Mutations in a nanobody designed against a bacterial DUF1934 domain-containing protein

Target, a bacterial DUF1934 domain-containing protein: MARKVKLTMVDKGELGHIYPQTVVYNVGKRNYLLAEDEEGNYLIKPVYENGTLGENIVSKKFGCYYDIIQAAYDDVTATTYICAVSLAGKTMEVYATTTLGLVSRFEFDYVIDDRKTFNFFFIEGRLYVYQGGEDANGKYTVTSIRVTEE

Starting nanobody, numbered sequentially along the chain: EVQLVESGGGVVQPGGSLRLSCAASGFTISRYDMYWYRQAAGIERELIAAISFDGDTNYVDSVKGRFTISRDNSENTMYLQMNSLRAEDTGLYYCARSPISAYGLVGRKYFGSWGQGTLVTVSS

Co-folded model of the target and the binder:
């Protein structure tokens, strides 16, 4: 007995530019699409409950192009964060998300290694990054990112 | 202890202006993004304006061009200048601090507490 999946296109459109980095994140029950072009310009659109995209609520430029943009949820602050890495810029940045877009950030010097896979996650309010890459033996690191207060 | 106290609300006619204040104690506002929220009757609290620690501002479309968020770091106070007020601006207005400072993440205990707010009523 074969099972069929029904696929339905609920939206289509054009952004007018190439956006190689995209991520969907939520603030509470509201969903948003963030898209970054090759020059670090980014837009944010709401994603409505029927799956359609709304008008841009944000059109801004990052300080550089980020090769990796991920959403990570922190249960301690009840906040979704956008975690971004620029390989060329050797920097990582973290932004809090709100219904108005990205606010607040901190940046820190990124320690370069040859690995190109990154994943950000929170445990007990602490931010970690997994780094792995093209090593044939699957070598990886997990680094705890500590942020010192005042 | 971290405290935020809203003031400056009142009754105003459509087209009028008000300036709300958010006095902060227990932390330095220049190190945090700061927010204004409003809550109309029967509606969930809505983020309407934000100011980053470096001065960037963001607004919901319904207030853009009419409201201006600002702060005076020497007074440790944030403001919301509200011009061209409309009936739909009626509600309780609250300020809040972001979970991220200029120096990093802050702990959970500095989240989720709301003050009493300041009431803005726009009526003819």
């Amino acid at each position: 007995m074969a099972r069929k999946v029904k696929l339905t296109m609920v939206d289509k459109g054009e952004l007018g530019h190439i956006y190689p980095q995209t991520v969907v994140y939520n603030v509470g029950k509201r969903n948003y699409l963030l898209a970054e072009d090759e020059e670090g310009n980014y837009l944010i659109k709401p994603v409505y409950e029927n799956g359609t995209l709304g008008e841009n609520i944000v059109s801004k430029k990052f300080g550089c192009y980020y090769d990796i943009i991920q959403a990570a949820y922190d249960d301690v602050t009840a906040t979704t964060y956008i975690c971004a890495v620029s390989l060329a810029g050797k920097t990582m940045e973290v932004y809090a998300t709100t219904t108005l877009g990205l606010v607040s950030r901190f940046e820190f010097d990124y320690v370069i290694d040859d690995r190109k896979t990154f994943n950000f996650f929170f445990i007990e309010g602490r931010l970690y990054v997994y780094q792995g890459g093209e090593d044939a033996n699957g070598k990886y690191t997990v680094t705890s990112i500590r942020v010192t207060e005042e | 202890e971290v405290q935020l106290v809203e003031s400056g609300g009142g009754v105003v006619q459509p087209g009028g202006s008000l300036r709300l204040s958010c006095a902060a104690s227990g932390f330095t506002i220049s190190r945090y993004d700061m927010y204004w929220y409003r809550q109309a009757a029967g509606i969930e609290r809505e983020l309407i304006a934000a100011i980053s620690f470096d001065g960037d501002t963001n607004y919901v479309d319904s207030v853009k061009g009419r409201f201006t968020i600002s702060r005076d770091n020497s007074e440790n106070t944030m403001y919301l200048q509200m011009n061209s007020l409309r009936a739909e601006d009626t509600g309780l207005y609250y300020c809040a601090r972001s979970p991220i400072s200029a120096y990093g993440l802050v702990g959970r205990k500095y989240f989720g507490s709301w003050g009493q707010g300041t009431l803005v009523t726009v009526s003819s």

All structures and binding outcomes here are computational predictions, and none has been measured.

1. With F53→V and S101→L in the binder, predicted binding goes down. Binder F53 (CDR2) and S101 (CDR3) only graze target R105, and the variant cannot be placed reliably on the target. Such light contacts do not explain the loss. The starting design remains the reference, the best design so far.

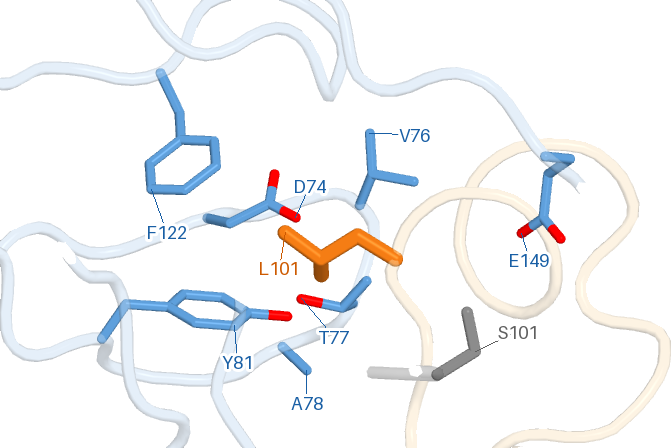
S101→L, overlaid on the reference pose near target T77, Y81 and F122, with the old side chain gray, the new one orange and target residues blue. In every panel, a dashed line is a polar contact in that particular model; a bond that most other predictions lack is treated as absent in the text.

2. The variant carrying Y32→K, Y35→I and I100→L is predicted to bind worse. Binder Y32 has no stable contact, but Y35 rests on target T98 and V103, and binder I100 sits against target Y81, A96, S104, R105 and F106. No dependable pose emerges, perhaps because one or both packing sites are disturbed.

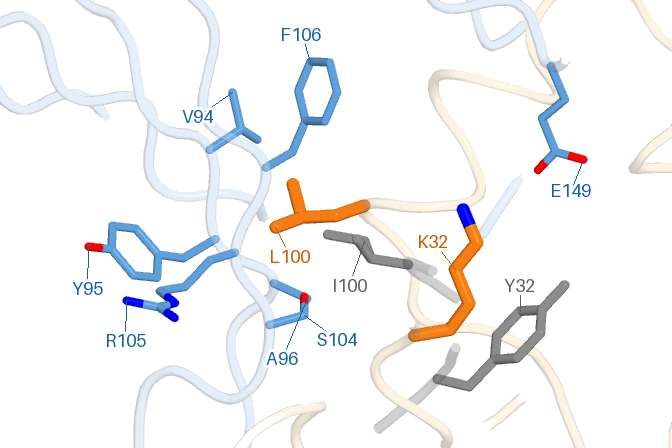
I100→L and Y32→K, with target A96, S104, R105, F106 and E149.

3. Compared with the reference, the L105→Q variant is expected to bind about equally. Binder L105 lies against the aromatic target residues Y81, F106 and F122, whereas the polar glutamine meets target V147. Binder S98 and I100 also lose contacts, but new hydrogen bonds to target K60 and L102 may compensate. The mutation is not kept.

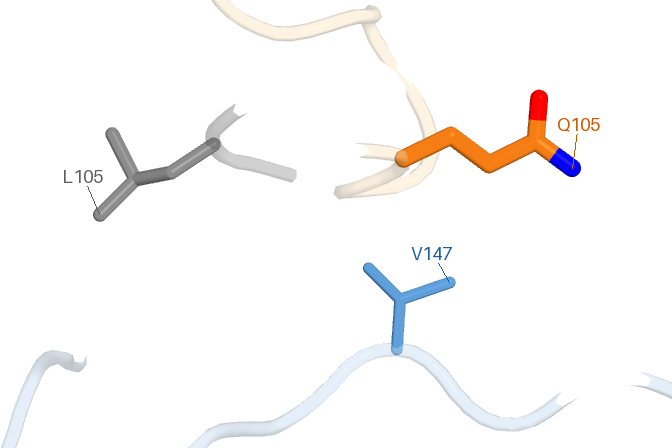
L105→Q beside target V147, with the old binder overlaid on the new pose.

4. Making I100→F lowers predicted binding. The variant has no well-defined pose, which suggests that the site around target Y81, A96 and F106 accommodates a compact, branched isoleucine more readily than an aromatic ring.

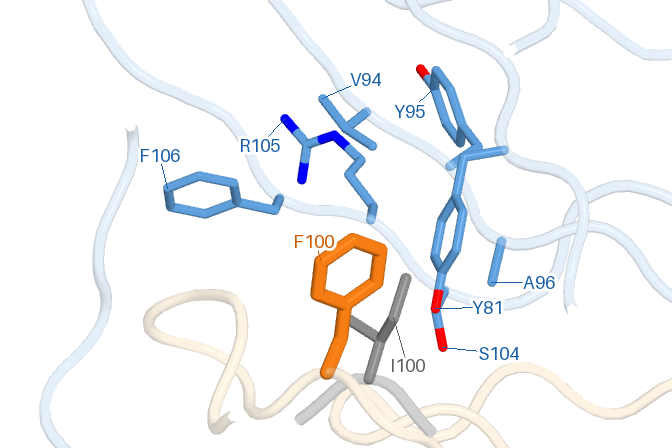
I100→F among target Y81, V94, A96 and F106.

5. The N58→L variant is predicted to bind better and becomes the reference. This CDR2 position gives up a hydrogen bond to target K60 but still packs against target L100, now joined by binder framework residue V60. Nonpolar cover for that target leucine appears to be worth more than the polar bond.

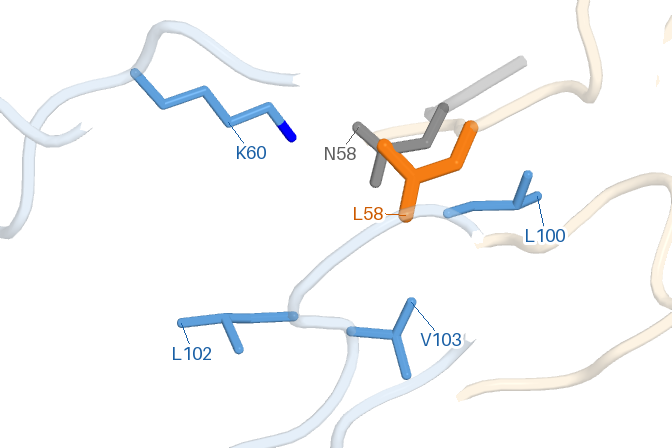
N58→L with target K60, L100, L102 and V103.

6. Against the new reference, the variant with D56→N and I100→V binds far more weakly in the prediction. Binder D56 (CDR2), which brushes target K60, loses its negative charge, and binder I100 loses a carbon at the site lined by target Y81 and F106. Either change could contribute, and no reliable pose is found.

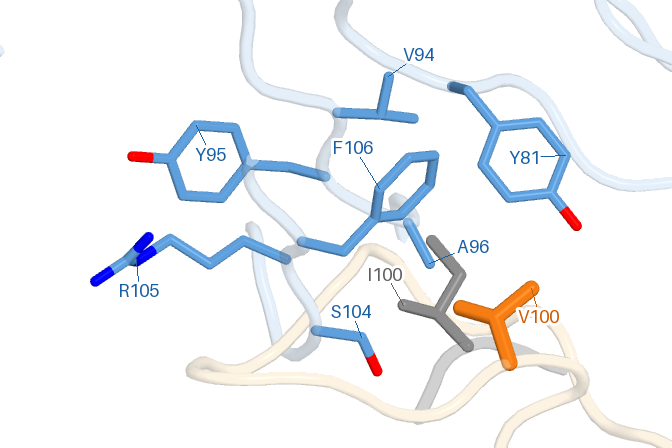
I100→V, overlaid on the reference pose near target Y81, A96 and F106.

7. With R108→F, predicted binding stays about level. The CDR3 arginine packs against target V76 and hydrogen-bonds to its backbone, while phenylalanine retains only the packing. The hydrogen bond therefore seems dispensable. The reference is unchanged.

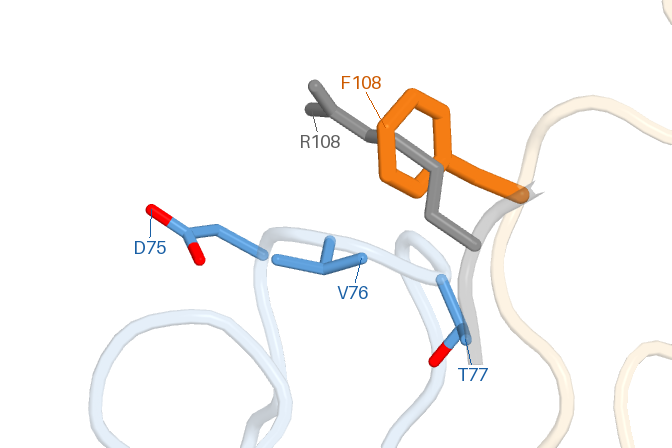
R108→F beside target D75, V76 and T77.

8. The variant combining Y103→D and R108→P is expected to bind better, and both CDR3 mutations are carried forward. Binder Y103 only skims target V147, R108 engages target V76, and neither replacement makes a lasting contact. Binder I100 gains target T77, while binder L105 leaves target Y81, F106 and F122. These contacts do not account for the gain, although proline may favor a useful loop shape.

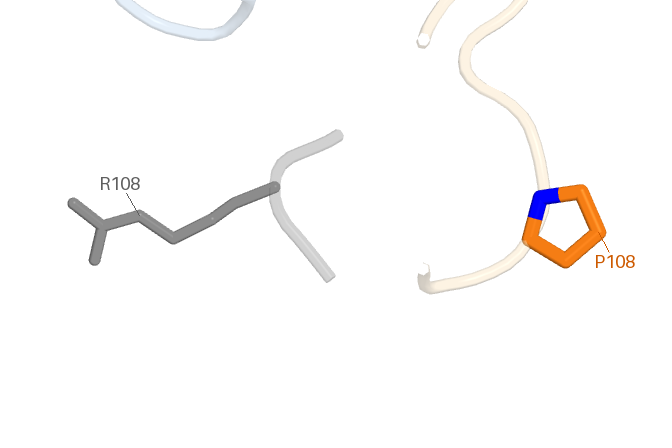
R108→P, with the old binder overlaid on the new pose and no target residue near enough to draw.

9. Relative to this reference, the variant with F53→G, L58→F and G104→L has far weaker predicted binding. Glycine removes the binder ring that lies on target S104 and R105. The other mutations add bulk, at binder position 58 against target L100, G101 and V103, and at binder position 104 near target F106 and V147. Without a credible pose, lost packing and crowding cannot be told apart.

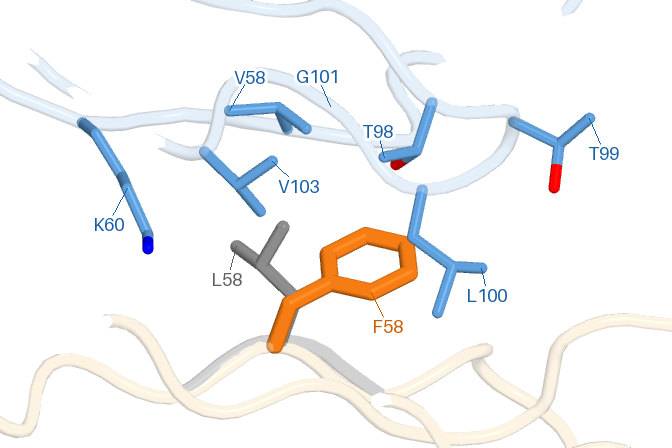
L58→F, overlaid on the reference pose near target K60, L100, G101 and V103.

10. Introducing I100→F, D103→F and P108→R reduces predicted binding. The pose shifts, and binder F100 touches only target Y81, where isoleucine also reaches T77 and F106. Binder F103 just brushes target F106 and V147, and binder R108 finds no steady partner. A new salt bridge from binder R31 to target E149 apparently does not make up the difference.

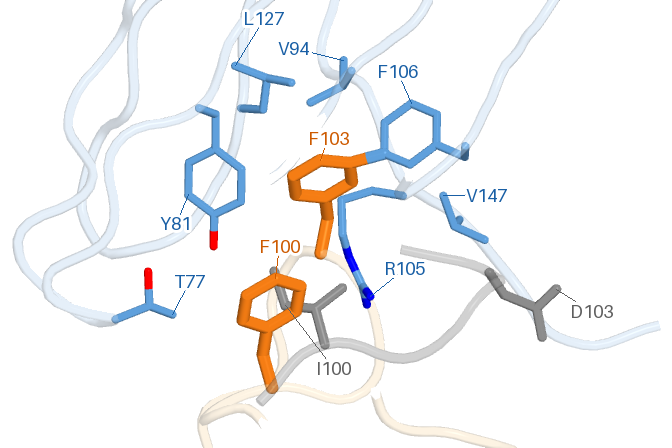
I100→F and D103→F with target T77, Y81, F106 and V147.

11. The variant carrying L58→Q, I100→F and L105→A is predicted to bind far worse. It puts a polar group where binder L58 covers target L100 and V103, repeats the ring disfavored in trial 4, and trims the binder leucine touching target T148. Its placement is uncertain, and the three effects cannot be separated.

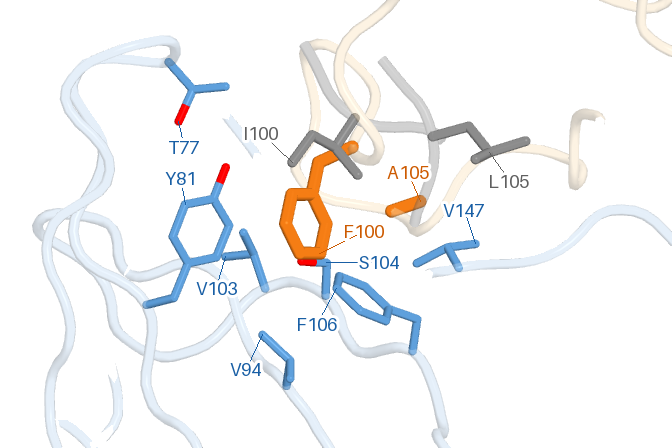
I100→F and L105→A with target T77, Y81, F106 and V147.

12. Next to the reference, the variant with A102→F and V106→P is expected to bind far more weakly. In CDR3, binder A102 lightly touches target R105 and F106, and binder V106 rests on target V147. Proline may remove that packing or distort the loop, but no trustworthy pose is available and neither mutation is tested alone.

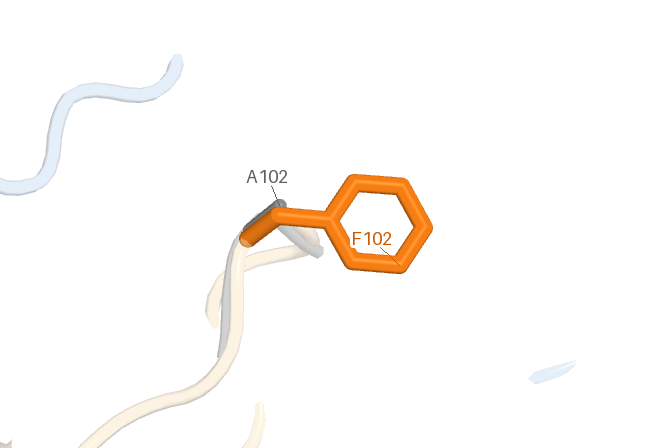
A102→F, with no target residue near enough to draw.

13. With S101→H, A102→F and L105→A, predicted binding goes up, and the variant becomes the reference. In a shifted pose, binder H101 hydrogen-bonds to target Y81 and S104 and packs against both and F106, where serine has no stable contact. Binder F102 reaches far beyond alanine, into a hydrophobic cluster of target Y81, V94, F106, F122, L127 and V147. Binder R31 pairs with target E149, and binder S52 engages target V103 and the S104 backbone. Meanwhile, binder position 105 releases target T148, and binder I100 leaves target T77 and Y81. The two new rings plausibly drive the gain, though trial 12 shows that A102→F does not ensure one.

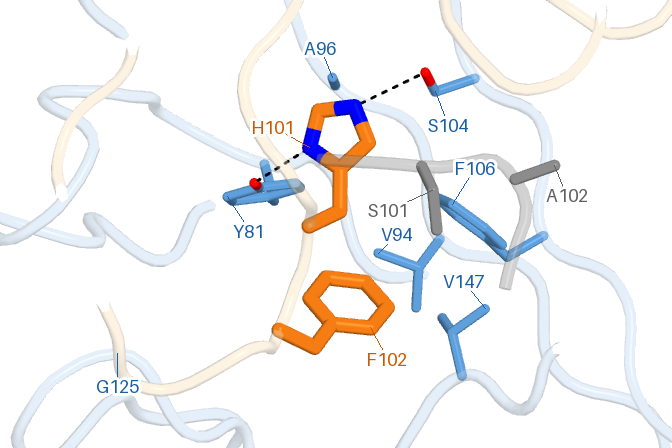
A102→F and S101→H among target Y81, V94, S104, F106 and V147, with the old binder overlaid on the new pose.

14. The variant with L58→Q, F102→A and V106→P is predicted to bind far worse. Alanine withdraws the ring from the target's hydrophobic cluster, and glutamine replaces the leucine on target L100 and G101. Binder V106 has no steady contact here, so proline would probably act through loop shape. No convincing pose remains, and any of the three could contribute.

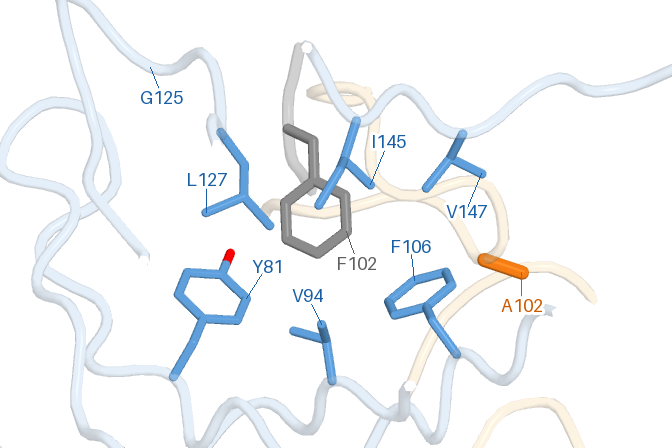
F102→A, overlaid on the reference pose near target Y81, V94, F106, L127 and V147.

15. Compared with the reference, the D33→I variant has far weaker computed binding. Binder D33 (CDR1) hydrogen-bonds to both the backbone and side chain of target S104. Isoleucine can form neither bond and keeps only the contact with target V103. The pose shifts, and binder Y35 and S52 lose their contacts while F53 and L58 gain some packing. The aspartate thus appears to hold the binder in register.

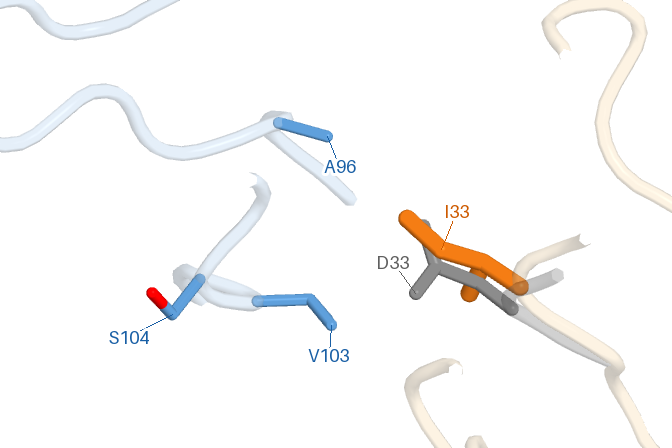
D33→I with target A96, V103 and S104.

The best design is that of trial 13, which is predicted to bind far better than the starting nanobody. It carries N58→L, S101→H, A102→F, Y103→D, L105→A and R108→P.

Final sequence: EVQLVESGGGVVQPGGSLRLSCAASGFTISRYDMYWYRQAAGIERELIAAISFDGDTLYVDSVKGRFTISRDNSENTMYLQMNSLRAEDTGLYYCARSPIHFDGAVGPKYFGSWGQGTLVTVSS

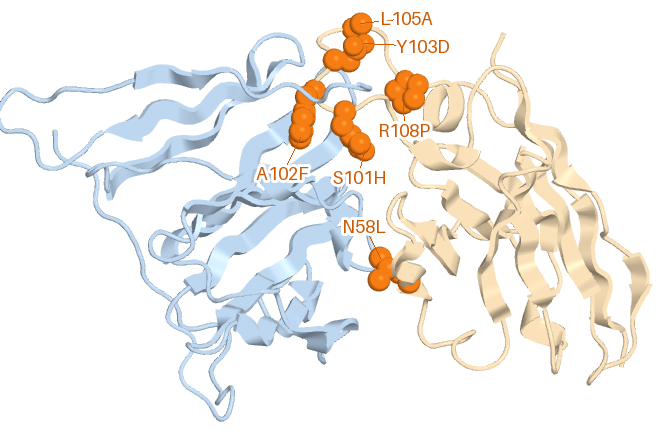
The final complex, with the target pale blue, the binder pale orange and side chains that differ from the start as orange spheres.

For this target, the predictions favor a polar anchor combined with two nonpolar contacts. The anchor is binder D33 on target S104, supported by binder S52 and H101. One nonpolar contact is binder L58 on target L100, with binder Y35, L47 and V60 completing the cover of target T98 and L100. The other is an aromatic ring at binder position 102, in the cluster around target Y81, F106 and F122. Salt bridges from binder R31 and D56 to target E149 and K60, respectively, accompany these contacts. Single mutations support binder D33 and L58, whereas H101, F102, D103, A105 and P108 are favored only in combination.

The predictions disfavor trading the anchoring aspartate for a hydrophobic side chain. They also favor keeping binder I100, since every variant replacing it fares worse, although all precede the final pose. Glutamine or phenylalanine at binder position 58 and proline at 106 occur only in variants predicted to bind far worse, but always alongside other mutations.